Mutating a minibinder against a bacterial oxidoreductase

The target is an oxidoreductase from Pseudomonadota, probably involved in sulfite reduction; the sequence may be a single domain of it. The site spans several helices and loops, mixing charged side chains with aromatic and proline-rich patches.

Target sequence: MKIIAAHEHQPSPAGQKVIELPNDANPFELDLAGVDRIDLQFPKFTDGRAFSQARLLRGRLKFAGELRATGDVLIDQLVQMARCGFDVAVLREGVDMADAQRQFDRFKAFYQGDVTHPLPHFREAA

The starting binder, 63 residues in three helices: RSYEELEEIYEFLFWHYYYKRVGGESYLSESEQNWLIKVYKLSKSELKKFQKDFEEFWKKYFQ

Modelled complex:
Amino acid sequence: MKIIAAHEHQPSPAGQKVIELPNDANPFELDLAGVDRIDLQFPKFTDGRAFSQARLLRGRLKFAGELRATGDVLIDQLVQMARCGFDVAVLREGVDMADAQRQFDRFKAFYQGDVTHPLPHFREAA
Amino acid sequence: RSYEELEEIYEFLFWHYYYKRVGGESYLSESEQNWLIKVYKLSKSELKKFQKDFEEFWKKYFQ
Repeated sequence: MKIIAAHEHQPSPAGQKVIELPNDANPFELDLAGVDRIDLQFPKFTDGRAFSQARLLRGRLKFAGELRATGDVLIDQLVQMARCGFDVAVLREGVDMADAQRQFDRFKAFYQGDVTHPLPHFREAA
Repeated sequence: RSYEELEEIYEFLFWHYYYKRVGGESYLSESEQNWLIKVYKLSKSELKKFQKDFEEFWKKYFQ
């Protein structure tokens, strides 16, 4: 997963079909034909519906395009975003990029490669 | 329900409980509950059972 600053994010890239998916949308209702990128919304970090949207898009719907996390994207969410199948996380304005990259690299190396079940234990946080 | 659906439902509950505690918010909002019910076609009683089972899991692993 790539981490980019807010100013590096282009909402309407030329020659690409992008869906801006509201966090209350049902992924099973989407028409994914020809879609290059889906921008999933985190309106606040306490609203995690976009994590579940990403998991459904990758695991159930087999979407192969880019999944991008946008909005209230914080450092401690980055590992979970990567595990849900996000390709890009766009940091909210004011987040320290160097700290975000350092924290992500540390937790990525420690965390398992798949989402563990029946729940993500968050065992790596200990 | 399939094992895959159970994983997805409990992951939804886990990350909402985690981040809501960090943010000082109460548990799932009505809209968050309704989203889960709609996507997985749950009954209200099924959701209450999942929340109760999740709370027992949380106490076991995070207390």

All structures here are computed, and every effect reflects a prediction model's interface score rather than a measurement. Mutations are always in the binder, and target residues are labelled as such.

1. Q: F57, in helix 3, rests against target L119. What does F57W do? A: Predicted binding is improved, and this variant becomes the current lead. W57 meets target P120 and F122, so its broader ring may suit this loop's proline and aromatic surfaces.

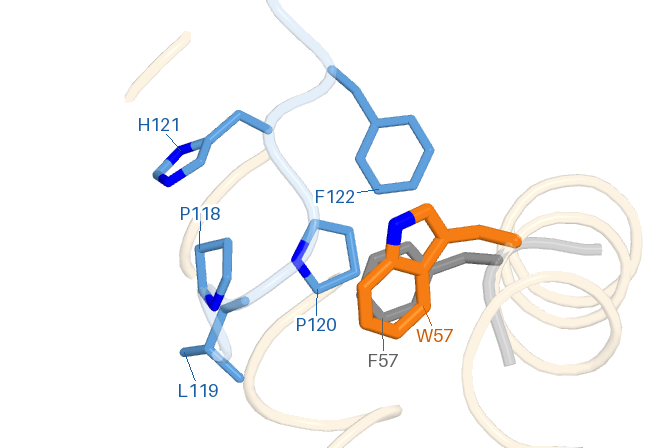
F57W beside target P118 to F122, with the old side chain gray, the new one orange and target residues blue. Only one of the repeated predictions is pictured each time, with dashes for its possible hydrogen bonds; the description keeps to bonds found in a majority of the models.

2. Q: E8, in helix 1, touches target R55 and pairs with target R60. W35, in helix 2, lies against target D24, R49, S52 and Q53 and hydrogen-bonds to the target A25 backbone. How does E8Y+W35S fare? A: It is expected to be a much weaker binder. The model cannot place it reliably; losing the charge pair, the large ring or both could be responsible.

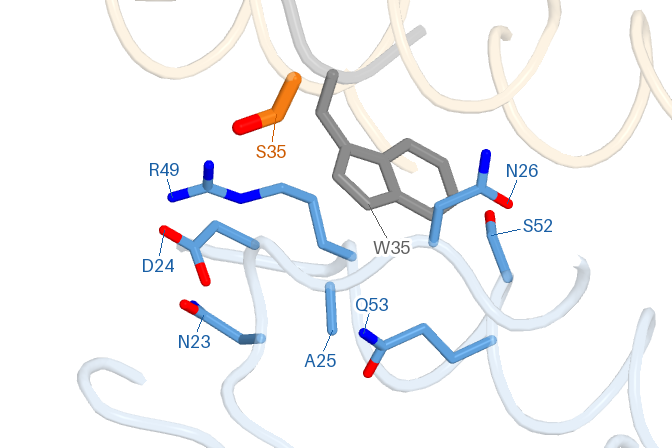
W35S, overlaid on the earlier pose, near target D24, A25, R49, S52 and Q53.

3. Q: Y3, in helix 1, grazes target R123, and the backbone of S31, in helix 2, hydrogen-bonds to target R49. What about Y3E+S31D? A: Predicted binding is essentially unchanged, so the lead stays. E3 finds no lasting partner and D31 only brushes target R49, suggesting that neither position contributes much here.

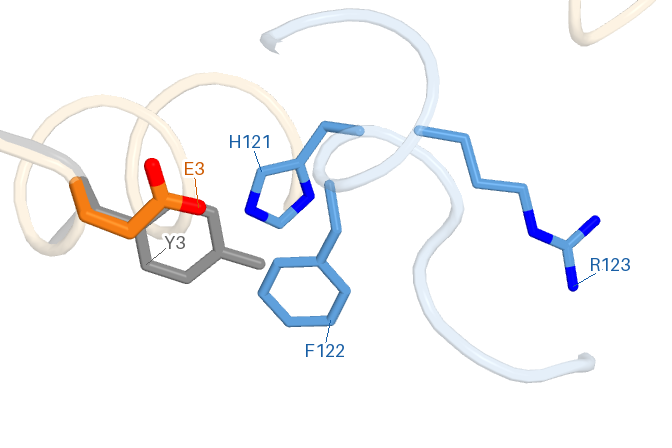
Y3E near target H121, F122 and R123.

4. Q: In helix 1, W15 contacts target Q80 and V22 contacts target F45. What comes of W15H+V22K? A: The variant is far superior by the score and becomes the current lead. H15 sits against target F51 and Q80, hydrogen-bonding to the latter. K22 forms a salt bridge with target D76, which binder Y19 now also leans on. Better polar matching probably helps, though neither mutation can be credited alone.

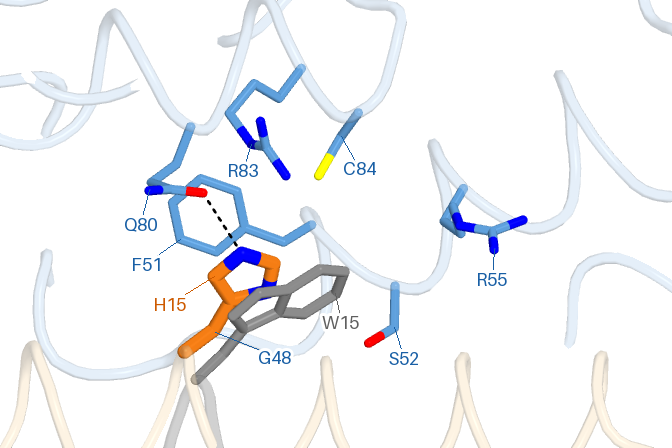
W15H among target F51, Q80 and R83.

5. Q: Y19, in helix 1, nestles among target F45, F51, D76, Q77 and Q80. It hydrogen-bonds to the target backbone at D76, as binder W35 does at target A25. What follows from Y19W+W35F? A: Predicted binding is sharply reduced. The new rings keep most of the packing, but both backbone bonds vanish, as do salt bridges from binder E4 and E7. Aromatic bulk alone seems insufficient.

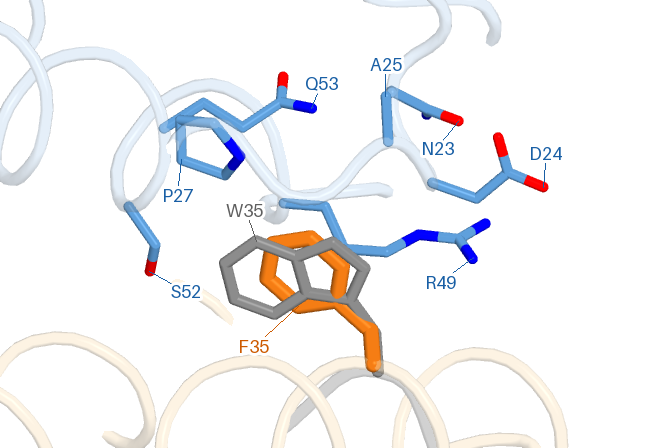
W35F beside target D24, A25, R49, S52 and Q53.

6. Q: K60, in helix 3, has no regular contact with the target. Does K60E matter? A: The score is about level, and the lead is kept. E60 is equally unengaged, which likely explains why reversing the charge is tolerated.

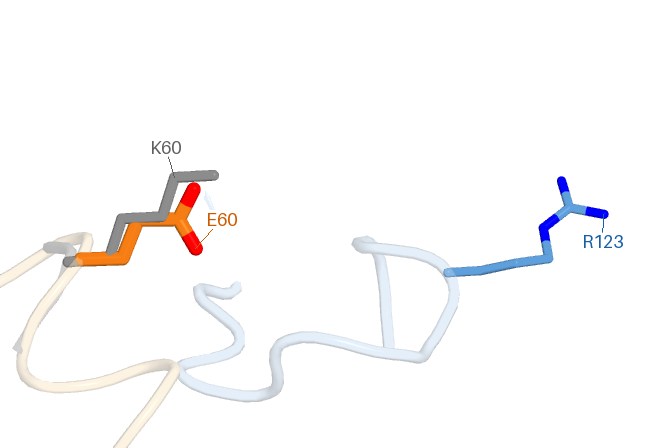
K60E with target R123.

7. Q: E25, in the loop after helix 1, forms a salt bridge with target K44 and a hydrogen bond with target T46. What is the effect of E25Q? A: The variant is predicted to bind much more weakly. Q25 only skims target T46, and binder K20 loses its bond to that residue's backbone. Glutamine is nearly the same size, so the negative charge probably anchors this loop.

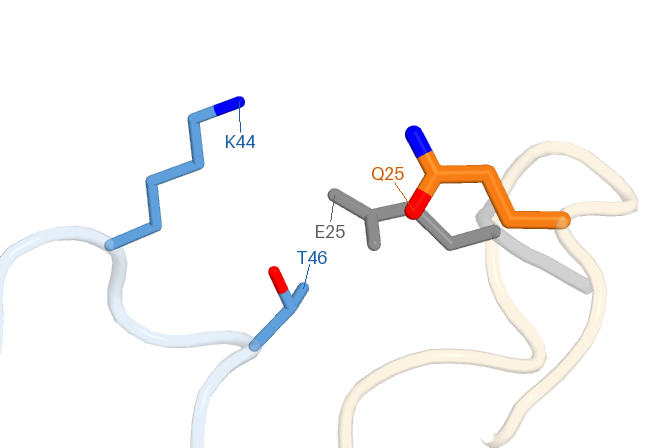
E25Q beside target K44 and T46.

8. Q: E11, in helix 1, pairs with target R55, while F62, in helix 3, has no stable target partner. How does E11D+F62D compare? A: It is expected to be a stronger binder and becomes the current lead. D11 bridges target R55 and R83 and touches target L119, while binder Y40 gains contact with target L56. D62 stays uninvolved. The shorter acid may fit the two arginines better, although this pair does not isolate it.

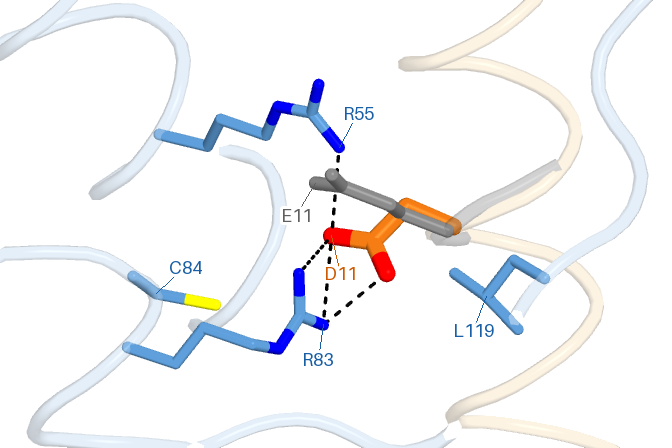
E11D with target R55, R83 and L119.

9. Q: E8 lies against target R55 and R60, and Y19 occupies the patch around target F45, F51 and D76. What happens with E8D+Y19V? A: It is far inferior by the score. D8 keeps the salt bridge to target R60 but loses the packing, and V19 scarcely reaches its neighbours. Valine has neither tyrosine's ring nor its hydroxyl, a plausible cost, though D8 may contribute too.

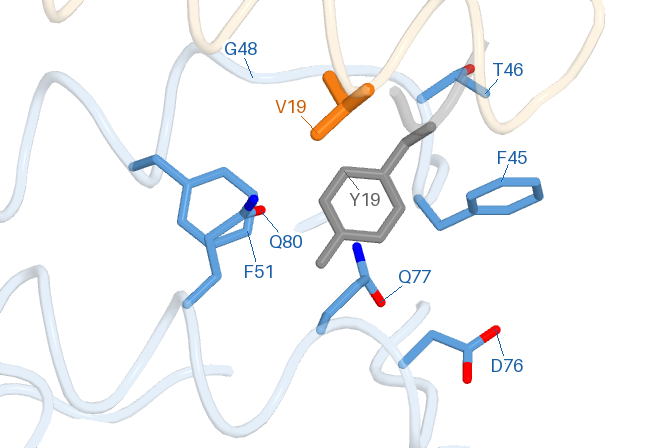
Y19V among target F45, F51, D76, Q77 and Q80.

10. Q: D53, in helix 3, makes no persistent target contact. What does D53W bring? A: Predicted binding is greatly reduced. W53 reaches target P120 and F122, while binder Y40 loses target L56. The new ring might compete with binder W57 for the same loop, but the contacts do not clearly explain so large a drop.

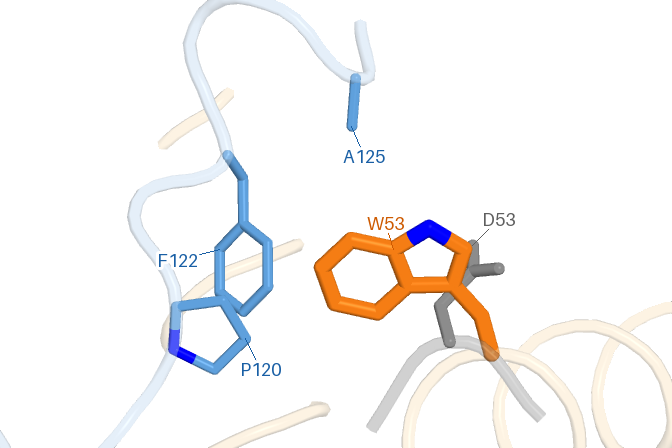
D53W near target P120, F122 and A125.

11. Q: E7, in helix 1, pairs with target R55 and hydrogen-bonds to target H121, while E25 holds target K44 and T46. What about E7Q+E25S? A: This variant is expected to be a far weaker binder. Q7 merely grazes target R55 and L119, S25 disengages, and binder H16 loses target G48 and R49. Removing two salt bridges is the likely cause, and E25Q suggests that position 25 could suffice.

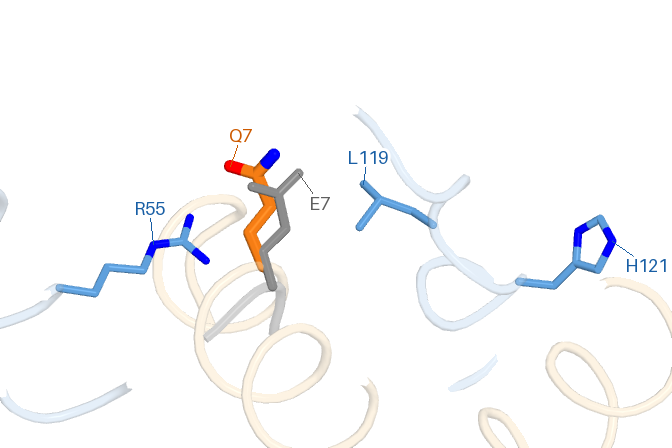
E7Q near target R55, L119 and H121.

12. Q: D11 bridges target R55 and R83, and K20, also in helix 1, touches target T46. How does D11E+K20L do? A: It is predicted to bind far more weakly. E11 retains only target R55, L20 hardly meets target T46, and binder E25 loses its hold on that threonine. Either mutation could be responsible; lysine may help position the neighbouring binder loop.

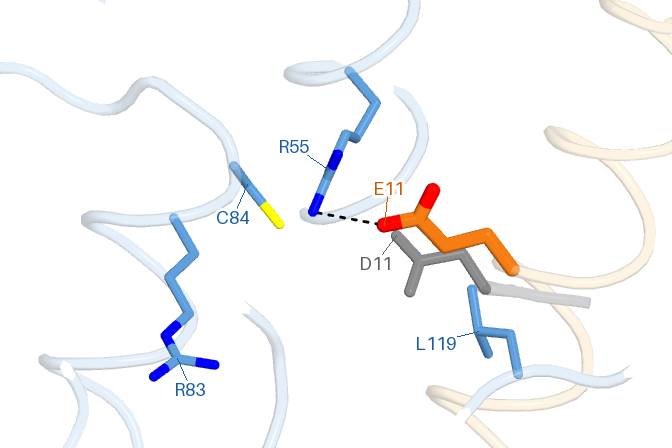
D11E with target R55, R83 and L119.

13. Q: E32, in helix 2, rests on target R49, close to the like charge of target D47. What does E32Q change? A: Predicted binding is strongly reduced. Q32 still touches target R49, and binder S31 and K38 gain polar contacts, but binder H16 loses target G48 and R49. The acid may help organise the area around that arginine, outweighing any repulsion.

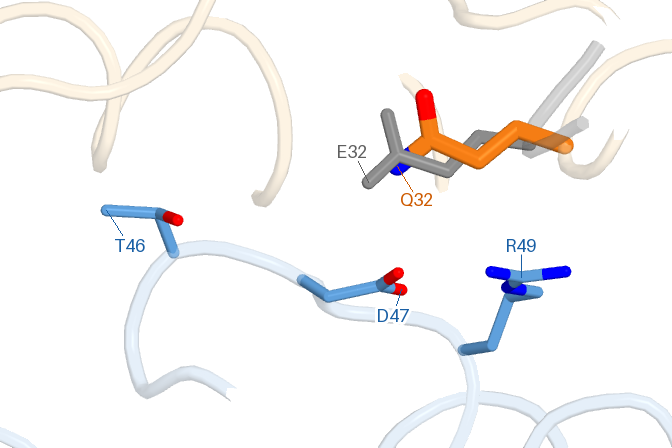
E32Q beside target T46, D47 and R49.

14. Q: H15 now hydrogen-bonds to target Q80 and R83, and W57 covers target P118, L119 and P120. What results from restoring the starting residues with H15W+W57F? A: The variant is inferior by the score. W15 touches target Q80 and H117 without those hydrogen bonds, and F57 meets only target F122. Lost polar bonds and reduced loop coverage are both possible causes.

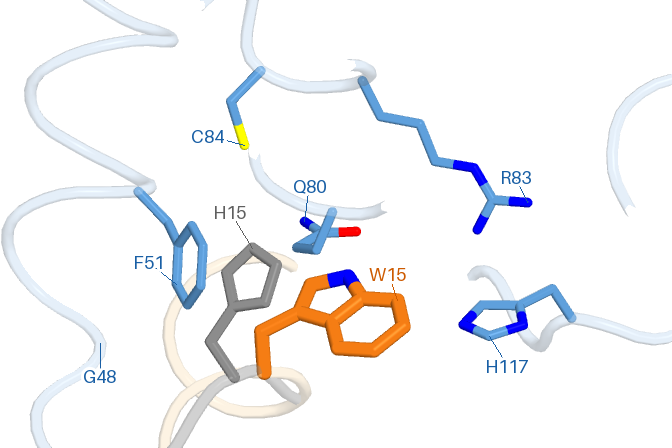
H15W among target F51, Q80, R83 and H117.

15. Q: Y3 now lies against target F122 and R123, bonding to their backbone, while W57 covers the same loop. What does Y3E+W57F do? A: Predicted binding is about unchanged, and the lead stays. E3 forms a salt bridge with target R123, and F57 contacts target P120 and F122. The new bridge may offset the smaller ring, or tryptophan may matter less in this background.

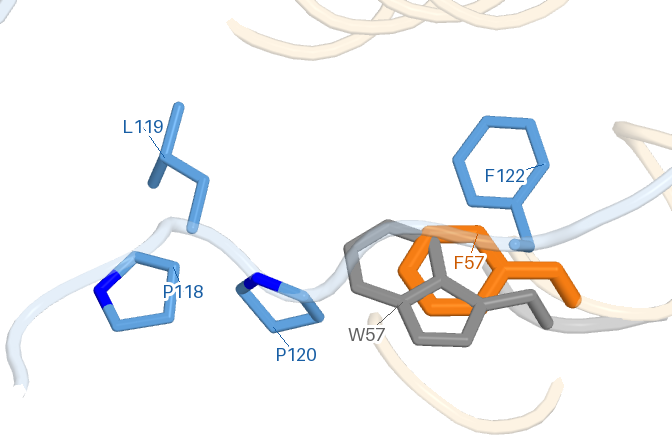
W57F beside target P118, L119, P120 and F122.

16. Q: E25 holds target K44 and T46, and W35 sits among target D24, R49, S52 and Q53. How does E25N+W35E turn out? A: It is expected to be a much weaker binder. No dependable binding arrangement emerges, so the new contacts are unknown. Losing both the loop's charge and the large ring is a likely reason, consistent with earlier variants.

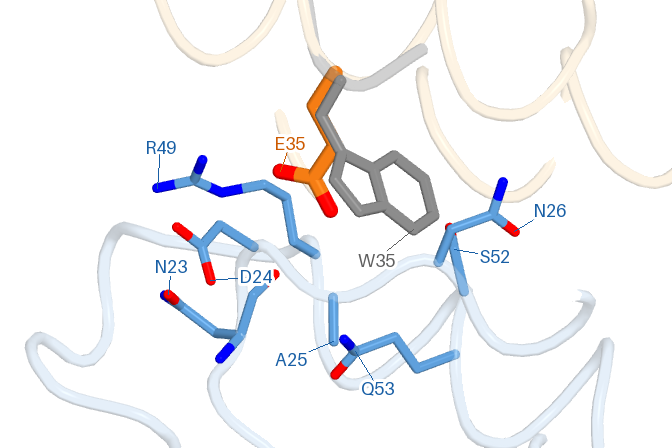
W35E, overlaid on the earlier pose, near target D24, A25, R49, S52 and Q53.

The best design is variant 8, carrying E11D+W15H+V22K+F57W+F62D. It is predicted to bind much more tightly than the start, with a confidently modelled interface.

Final sequence: RSYEELEEIYDFLFHHYYYKRKGGESYLSESEQNWLIKVYKLSKSELKKFQKDFEEWWKKYDQ

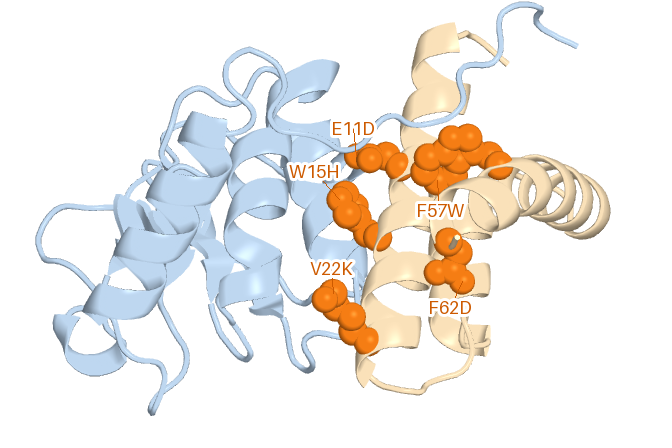
The final complex, with the target pale blue, the binder pale orange and mutated side chains as orange spheres.

So what does this target want? The predictions favor an acidic stretch of helix 1, with binder E4, E5, E7, E8 and D11 facing target R55, R60 and R83. Further along, they favor a hydrogen-bonding histidine at 15, tyrosine at 19 and a lysine at 22 to meet target D76. Tryptophan at 35 supplies both packing and a backbone bond, while position 57 suits an aromatic ring against the target's proline-rich loop. Most of these preferences rest on contacts or paired mutations; the acids at 25 and 32 are supported by single ones.

The predictions argue against neutralising E25 or E32, placing tryptophan at 53, or trading Y19 and W35 for side chains that lose their bonds to the target backbone. Positions 3, 31 and 60 appear more forgiving.